Changing a minibinder against a Desulfatibacillum FlgN family protein

The binder covers a long, mostly helical surface on a FlgN family protein from Desulfatibacillum, where hydrophobic side chains lie among many charged ones. The structures and binding effects described here are all computed, and nothing has been measured.

Target sequence: MKHTPNNSRCGKDLAAPSSPDEFCNLTEQKAGLLGKYSEATHEINSALDEEDFSKVPVGIKKRREVIKRVNILDKKIEQAMFVLRMDCLSEKDQERVEESIKHIEEIVSLLIADEQKCLSRVRARYDAAKSGILDMQEKRKMSRGYRFNNGPRAARFVDSQVG

Starting binder, 70 residues: SDKVRFILAIIELLLGRVGDKELIEEYEKLEKIDYDDPDFAKEADELFDKAEEKAKKRLKKSKSFFKILF

The two are predicted to dock like this:
């Protein structure tokens, strides 16, 4: 009965917190979490450079914890995006939403680049460590102990239940 | 021995992105191989290559994962 799609109604709706505020708040929280992911990746890279094998798992756990929180947050962001009516937003609010999206896209691009670098460094560090292992094995062959540690394969294990 | 622990940490790093139970089981078996065994480096290479390949595939999909709204 009443009816009219008029401007006064949009004014009343804008008096309360709106979907753009929630969406932008959630995406800012995501940006913060992705920053923690980046910090953990840099810690992993430093541990790789220092050959500190005990700190690599620490960084792995930090990244895993961040991803759990990001997954939960992303479900909330998806819901907020689903109800977001871009065509009903003021020009200012449309720009805020678009800036928030662009900000996340920039961060994700940086994280992908960081991860690609991490993977390439992992390959180089693996190859270097393997060369060291092969060199140690070569030195053992050159000792008079060719018999050193060359017993039957089953005897190489500590588990000796009568073996 | 520190280089063996370092190799194991590297492989664990790759497996952290992958979430593959079969590869994790291979990792647990690798941890138990005598590092003086000439087969250790061969087994480590095979697991590293599998884990690296899968991590790279997940990274392509993770682009969507990091951008589930974009």
């Amino acid at each position: 009965m009443k009816h009219t799609p008029n401007n006064s109604r949009c004014g009343k709706d804008l008096a309360a917190p709106s979907s753009p505020d929630e969406f932008c708040n959630l995406t800012e929280q995501k940006a913060g979490l992705l920053g923690k992911y980046s910090e953990a990746t840099h810690e992993i890279n430093s541990a790789l450079d220092e050959e500190d094998f005990s700190k690599v798992p620490v960084g792995i756990k930090k990244r895993r914890e961040v991803i759990k929180r990001v997954n939960i947050l992303d479900k909330k962001i998806e819901q907020a995006m689903f109800v977001l009516r871009m065509d009903c937003l003021s020009e200012k609010d449309q720009e805020r939403v678009e800036e928030s999206i662009k900000h996340i896209e920039e961060i994700v691009s940086l994280l992908i680049a960081d991860e690609q670098k991490c993977l390439s460094r992992v390959r180089a560090r693996y190859d270097a460590a393997k060369s060291g292992i092969l060199d140690m094995q070569e030195k053992r062959k050159m000792s008079r102990g060719y018999r050193f540690n060359n017993g039957p394969r089953a005897a190489r294990f500590v588990d000796s239940q009568v073996g | 021995s520190d280089k063996v622990r370092f190799i194991l940490a590297i492989i664990e790093l790759l497996l952290g992105r992958v979430g593959d139970k079969e590869l994790i089981e291979e990792y647990e078996k690798l941890e138990k191989i005598d590092y003086d065994d000439p087969d250790f480096a061969k087994e480590a290479d095979e697991l590293f290559d599998k884990a690296e390949e899968k991590a790279k595939k997940r990274l392509k999909k993770s682009k969507s994962f990091f951008k589930i709204l974009f």

The binder's first helix lies along the target's Phe53, Val56 and Ile60 on one side and the stretch from Val122 to Ile133 on the other. Its third helix runs past the target's Lys130, Tyr126, Arg123 and Glu115, and is followed by a loop tail. Each variant is made from the best design so far and compared with it.

1. Binding-wise, the L14F/F70P variant is predicted to be impaired. In the binder's first helix, Leu14 rests on the target's Val122, and the larger phenylalanine reaches Leu119 as well. Meanwhile the binder's Phe48 loses Val122, which could mean the new ring crowds its neighbour. At the tail's end, Phe70 has no steady contact and proline only grazes the target's Asn71. Either change could be responsible, and neither is kept.

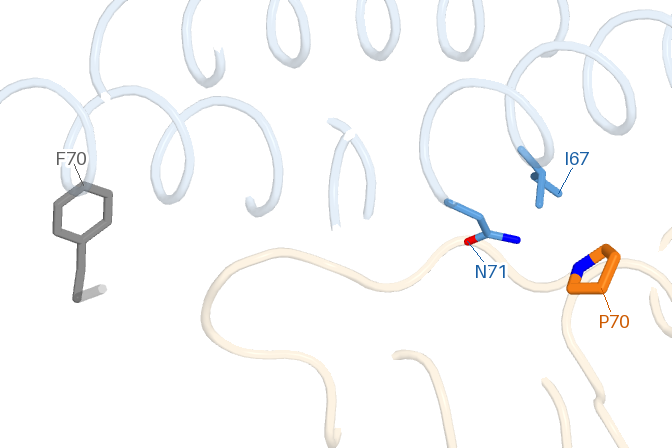
F70P near the target's Ile67 and Asn71, with the old binder laid onto the new pose; in the close-ups the old side chain is gray, the new one orange and target residues blue. Throughout, dashed lines are the polar contacts of just the one model drawn; some don't hold up in repeat predictions, and the text doesn't count them.

2. Predicted affinity for the target after I10K/F48L: sharply reduced. The binder's Ile10, in the first helix, sits against the target's Leu48, Arg125 and Tyr126, whereas lysine meets only Pro57 in a shifted pose. In the third helix, Phe48 covers the target's Val122, Arg123 and Tyr126, and leucine retains just Tyr126. A charge in a greasy site and a missing ring are both plausible costs, but they are not separated here. Both changes are dropped.

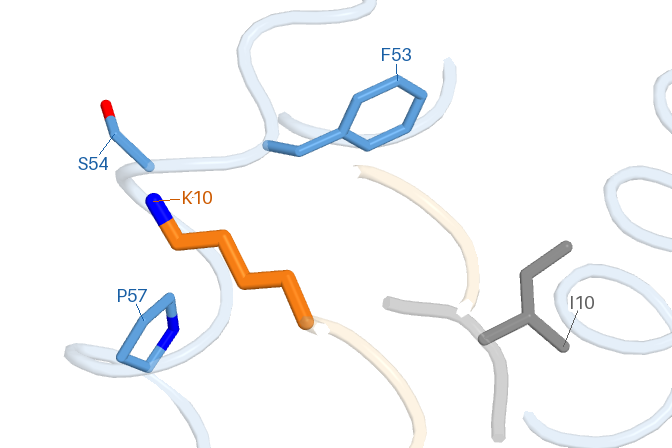
I10K with the target's Phe53, Ser54 and Pro57, the old binder overlaid on the new pose.

3. For F6K/L59H, the model expects binding to hold about level. Phe6, in the binder's first helix, contacts the target's Leu48, Glu51, Phe53 and Arg125. Lysine keeps Phe53 and finds Ala129 as the pose shifts. In the third helix, histidine retains Leu59's contacts with the target's Glu115 and Gln116, adds Ile112 and Leu119, and hydrogen bonds to Gln116. A gain may be offsetting a loss, or both changes may be mild. The starting design stays.

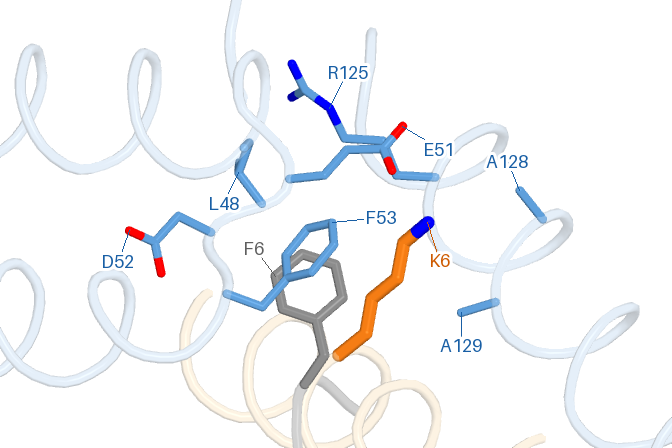
F6K among target residues including Leu48, Glu51, Phe53, Arg125 and Ala129.

4. In binding terms, the F48V variant is modelled as impaired. Valine still touches the target's Arg123 and Tyr126 but no longer reaches Val122, and the backbone hydrogen bond from the binder's Ala44 to Tyr126 disappears. A small, branched side chain probably cannot replace the broad face of a ring, and valine is also less comfortable in a helix. Phe48 is retained.

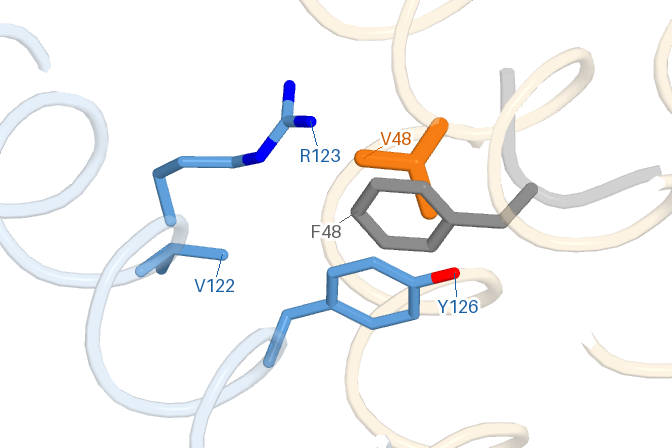
F48V beside the target's Val122, Arg123 and Tyr126.

5. Computed affinity after D34Q/D45Y: reduced. Binder position 34 is in a loop and has no steady target contact with either side chain. Asp45, in the third helix, hydrogen bonds to the target's Tyr126 and forms a salt bridge with Lys130. Tyrosine lies against both and reaches Leu134, but those polar bonds are gone, as is the one from the binder's Ala44. Their loss is the likelier explanation, although D34Q cannot be ruled out. The pair is discarded.

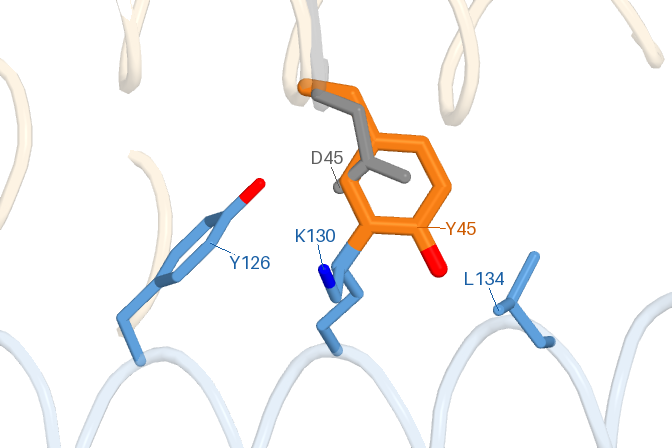
D45Y with the target's Tyr126, Lys130 and Leu134.

6. With A9K, the model expects binding to fall. The binder's Ala9 sits against the target's Val56, while lysine contacts Phe53 instead. The pose moves, and the binder's Asp2 and Glu12 come away from the target's Phe53 and Ile60. I read this as a close fit between helices that has little room for a long, charged side chain. Alanine stays.

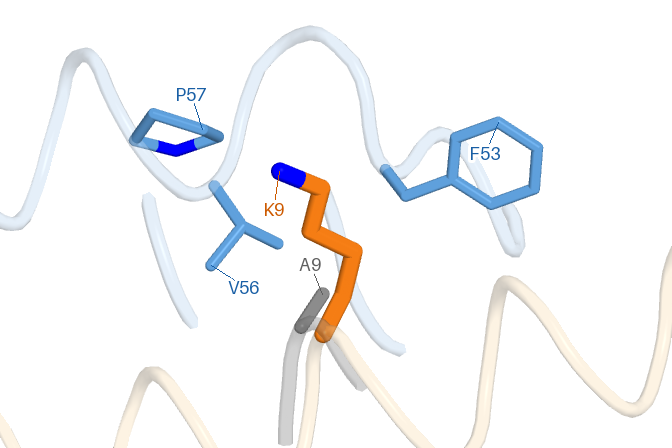
A9K near the target's Phe53, Val56 and Pro57.

7. Binding-wise, the K3D/F6M variant is predicted to be improved. Near the start of the binder's first helix, aspartate keeps Lys3's contacts with the target's Gly132 and Ile133 and adds Ala129. Methionine keeps Phe6's contacts with Phe53 and Arg125, gives up Leu48 and Glu51, and also reaches Ala129. The binder's Ile10 and Phe40 pick up the target's Val122 and Ile133. A flexible methionine may let the helix settle, and an acid generally suits a helix's N-terminal end, but neither change can be credited alone. Both are carried forward in the new best design so far.

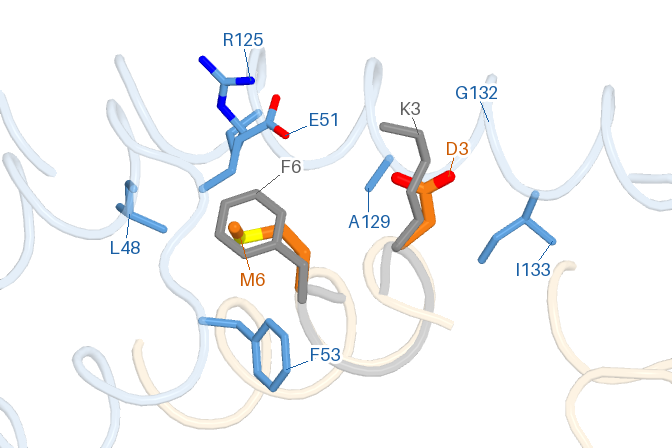
K3D/F6M with target residues including Phe53, Arg125, Ala129, Gly132 and Ile133.

8. Modelled affinity for the target after I11Y: reduced. Ile11, in the binder's first helix, only brushes the target's Tyr126, and tyrosine does no more. Some contacts even appear elsewhere, such as the binder's Ala41 against the target's Leu134, so the contacts do not explain the decline. Ile11 is kept.

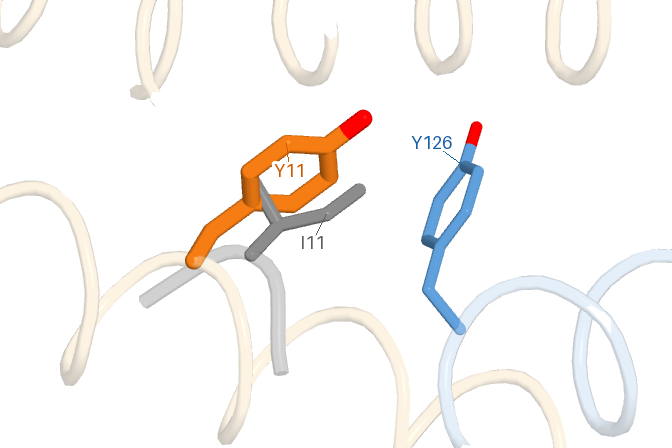
I11Y next to the target's Tyr126.

9. For R17D, the model expects binding to rise. Arg17, in the loop after the binder's first helix, makes a salt bridge with the target's Glu115 but also lies close to the positively charged Arg63. Aspartate gives up the bridge and only lightly touches the target's Arg64 and Ile67. The likely benefit is electrostatic, since a positive charge beside target arginines becomes a negative one. A salt bridge may not be worth keeping if it brings repulsion with it. R17D joins K3D/F6M in the best design so far.

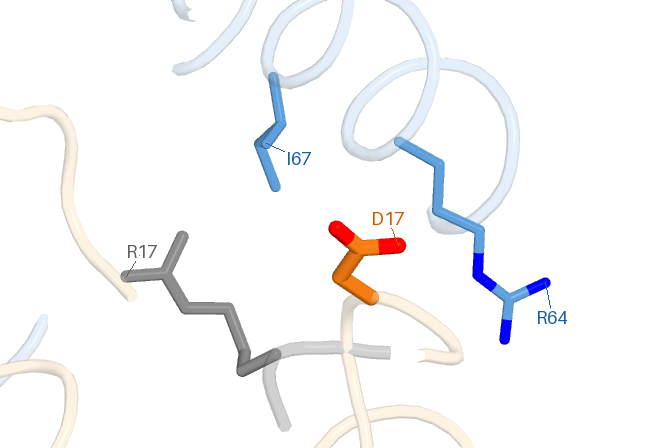
R17D near the target's Arg64 and Ile67, with the old binder superimposed on the new pose.

10. As for binding, the F65L variant is computed to be essentially unchanged. Phe65, in the binder's tail, skims the target's Lys30. Leucine makes similarly faint contact with Ile67, Val70, Asn71 and Asp74. Neither side chain has a firm seat, which may be why the swap matters so little. It is not adopted.

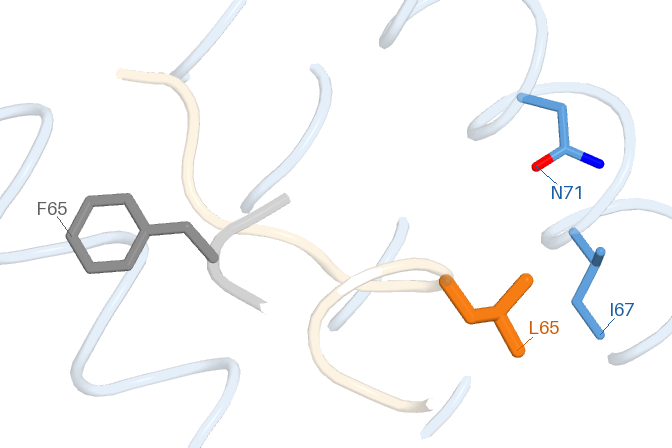
F65L near the target's Ile67 and Asn71, the old binder laid over the new pose.

11. Expected affinity after K67F/F70N: about the same. The tail's Lys67 has only glancing contacts, while phenylalanine settles on a hydrophobic patch formed by the target's Tyr37, Val108, Leu111 and Ile112. Asparagine at binder position 70 just brushes the target's Ile67. The new packing looks attractive but brings no net gain, perhaps because pinning down a flexible tail has its own cost. Neither change is carried forward.

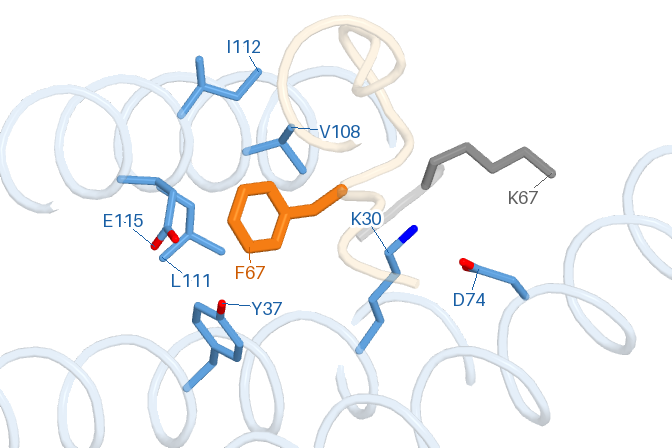
K67F among target residues including Tyr37, Val108, Leu111 and Ile112.

12. For I7R, the model expects binding to fall steeply. Ile7, in the binder's first helix, nestles among the target's Tyr126, Ala129, Lys130 and Ile133. Arginine touches the same residues, but the pose shifts, the binder's Met6 loses the target's Arg125, and its Asp36 loses a salt bridge to Arg140. Putting a bulky positive group in a largely nonpolar site beside Lys130 is the probable cause. Having the same neighbours does not mean fitting them equally well, and Ile7 stays.

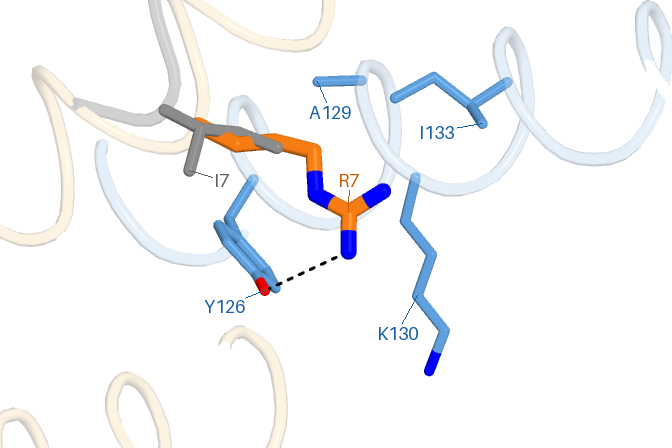
I7R against the target's Tyr126, Ala129, Lys130 and Ile133.

13. Binding-wise, the F48Y/E52D variant is predicted to be roughly unchanged. Tyrosine at binder position 48 covers the target's Arg123 and Tyr126 as phenylalanine does, which, given the result for valine, suggests that the ring is what counts. One turn along, the shorter aspartate loses Glu52's salt bridge to Arg123. That bridge may be dispensable, or a new one between the binder's Glu12 and the target's Arg64 may compensate. The pair is not kept.

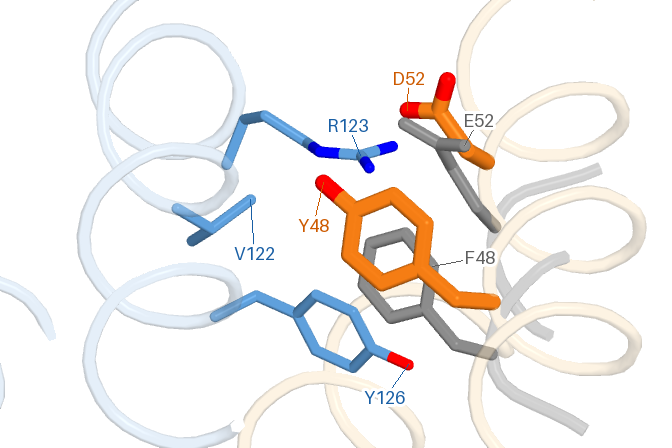
F48Y/E52D with the target's Val122, Arg123 and Tyr126.

14. Predicted affinity for the target after D2Y/F66S: little changed. At the start of the binder's first helix, tyrosine keeps Asp2's contact with the target's Phe53 and removes a negative charge near Glu51. In the tail, Phe66's backbone hydrogen bond to the target's Lys30 is lost, and serine only grazes Val108. These effects could cancel or both be small. The best design so far stands.

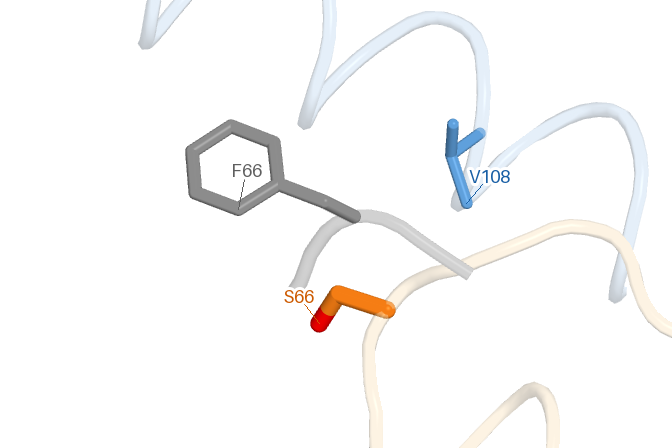
F66S near the target's Val108, with the old binder overlaid on the new pose.

15. With R5E, the model expects binding to hold. Arginine and glutamate at this position in the binder's first helix both lean on the target's Phe53. Since reversing the charge makes little difference, the contact probably relies on the nonpolar stem that both side chains have. Arg5 remains.

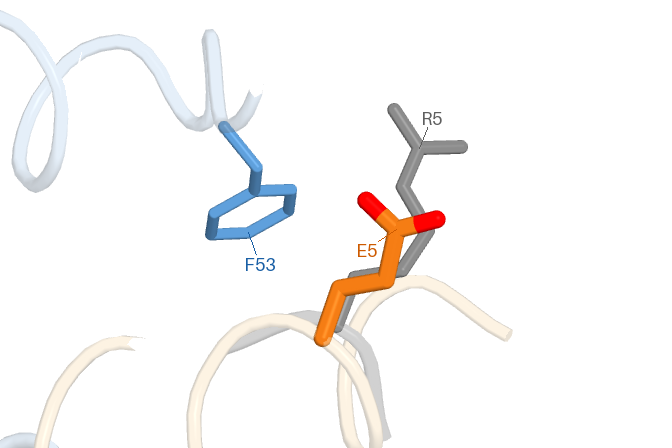
R5E beside the target's Phe53.

16. In binding terms, the F70L variant is modelled as about the same. The binder's terminal Phe70 has no stable partner, while leucine rests against the target's Glu105. A nonpolar side chain on a loose end probably gains little from touching an acidic residue. The change is left out.

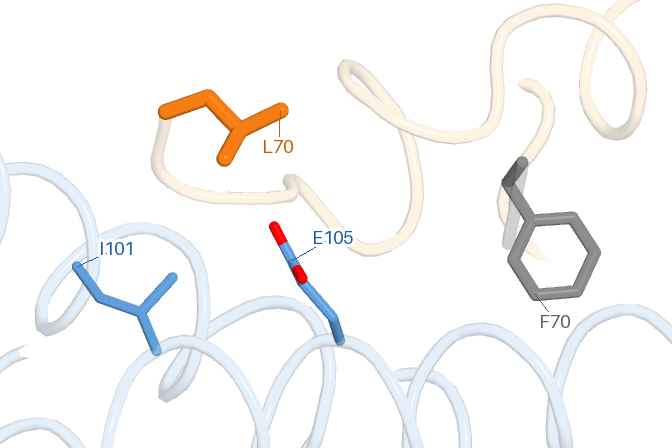
F70L near the target's Ile101 and Glu105, the old binder superimposed on the new pose.

The best design overall is K3D/F6M/R17D. It is predicted to bind better than the starting design, and its interface is modelled with confidence.

Final sequence: SDDVRMILAIIELLLGDVGDKELIEEYEKLEKIDYDDPDFAKEADELFDKAEEKAKKRLKKSKSFFKILF

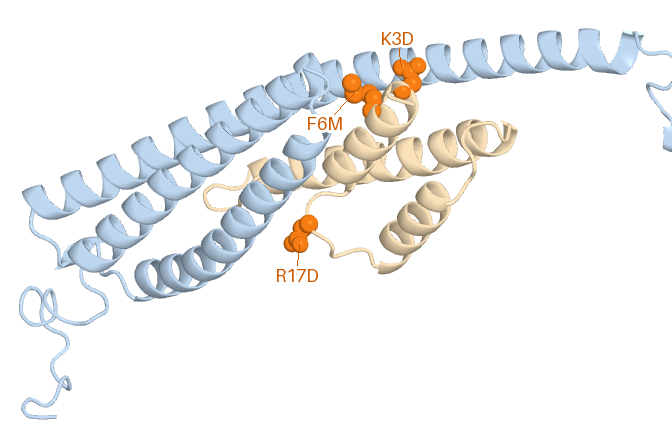
The whole final complex, with the target pale blue, the binder pale orange and the side chains that differ from the start as orange spheres.

For this target, the predictions favor a first helix with a compact, nonpolar face. That means Ile7 among the target's Tyr126, Ala129 and Ile133, and a small Ala9 against Val56. It probably also means Ile10 against Val122, Arg125 and Tyr126, though that position is only changed alongside another. Long positive side chains are best avoided at all three, and tyrosine is disfavored at binder position 11. Asp3 and Met6 are favored as a pair, and at binder position 17, near the target's Arg63 and Arg64, aspartate is preferred to arginine.

On the third helix, the predictions favor an aromatic ring at position 48, over the target's Arg123 and Tyr126, rather than a small aliphatic side chain. With less certainty, they favor keeping Asp45 for its polar bonds to the target's Tyr126 and Lys130. Binder position 5 accepts either charge, and extra hydrophobic contact in the tail brings no predicted gain, so the priority is a snug fit of both helices around the target's Tyr126, with positive charge kept out of those close contacts.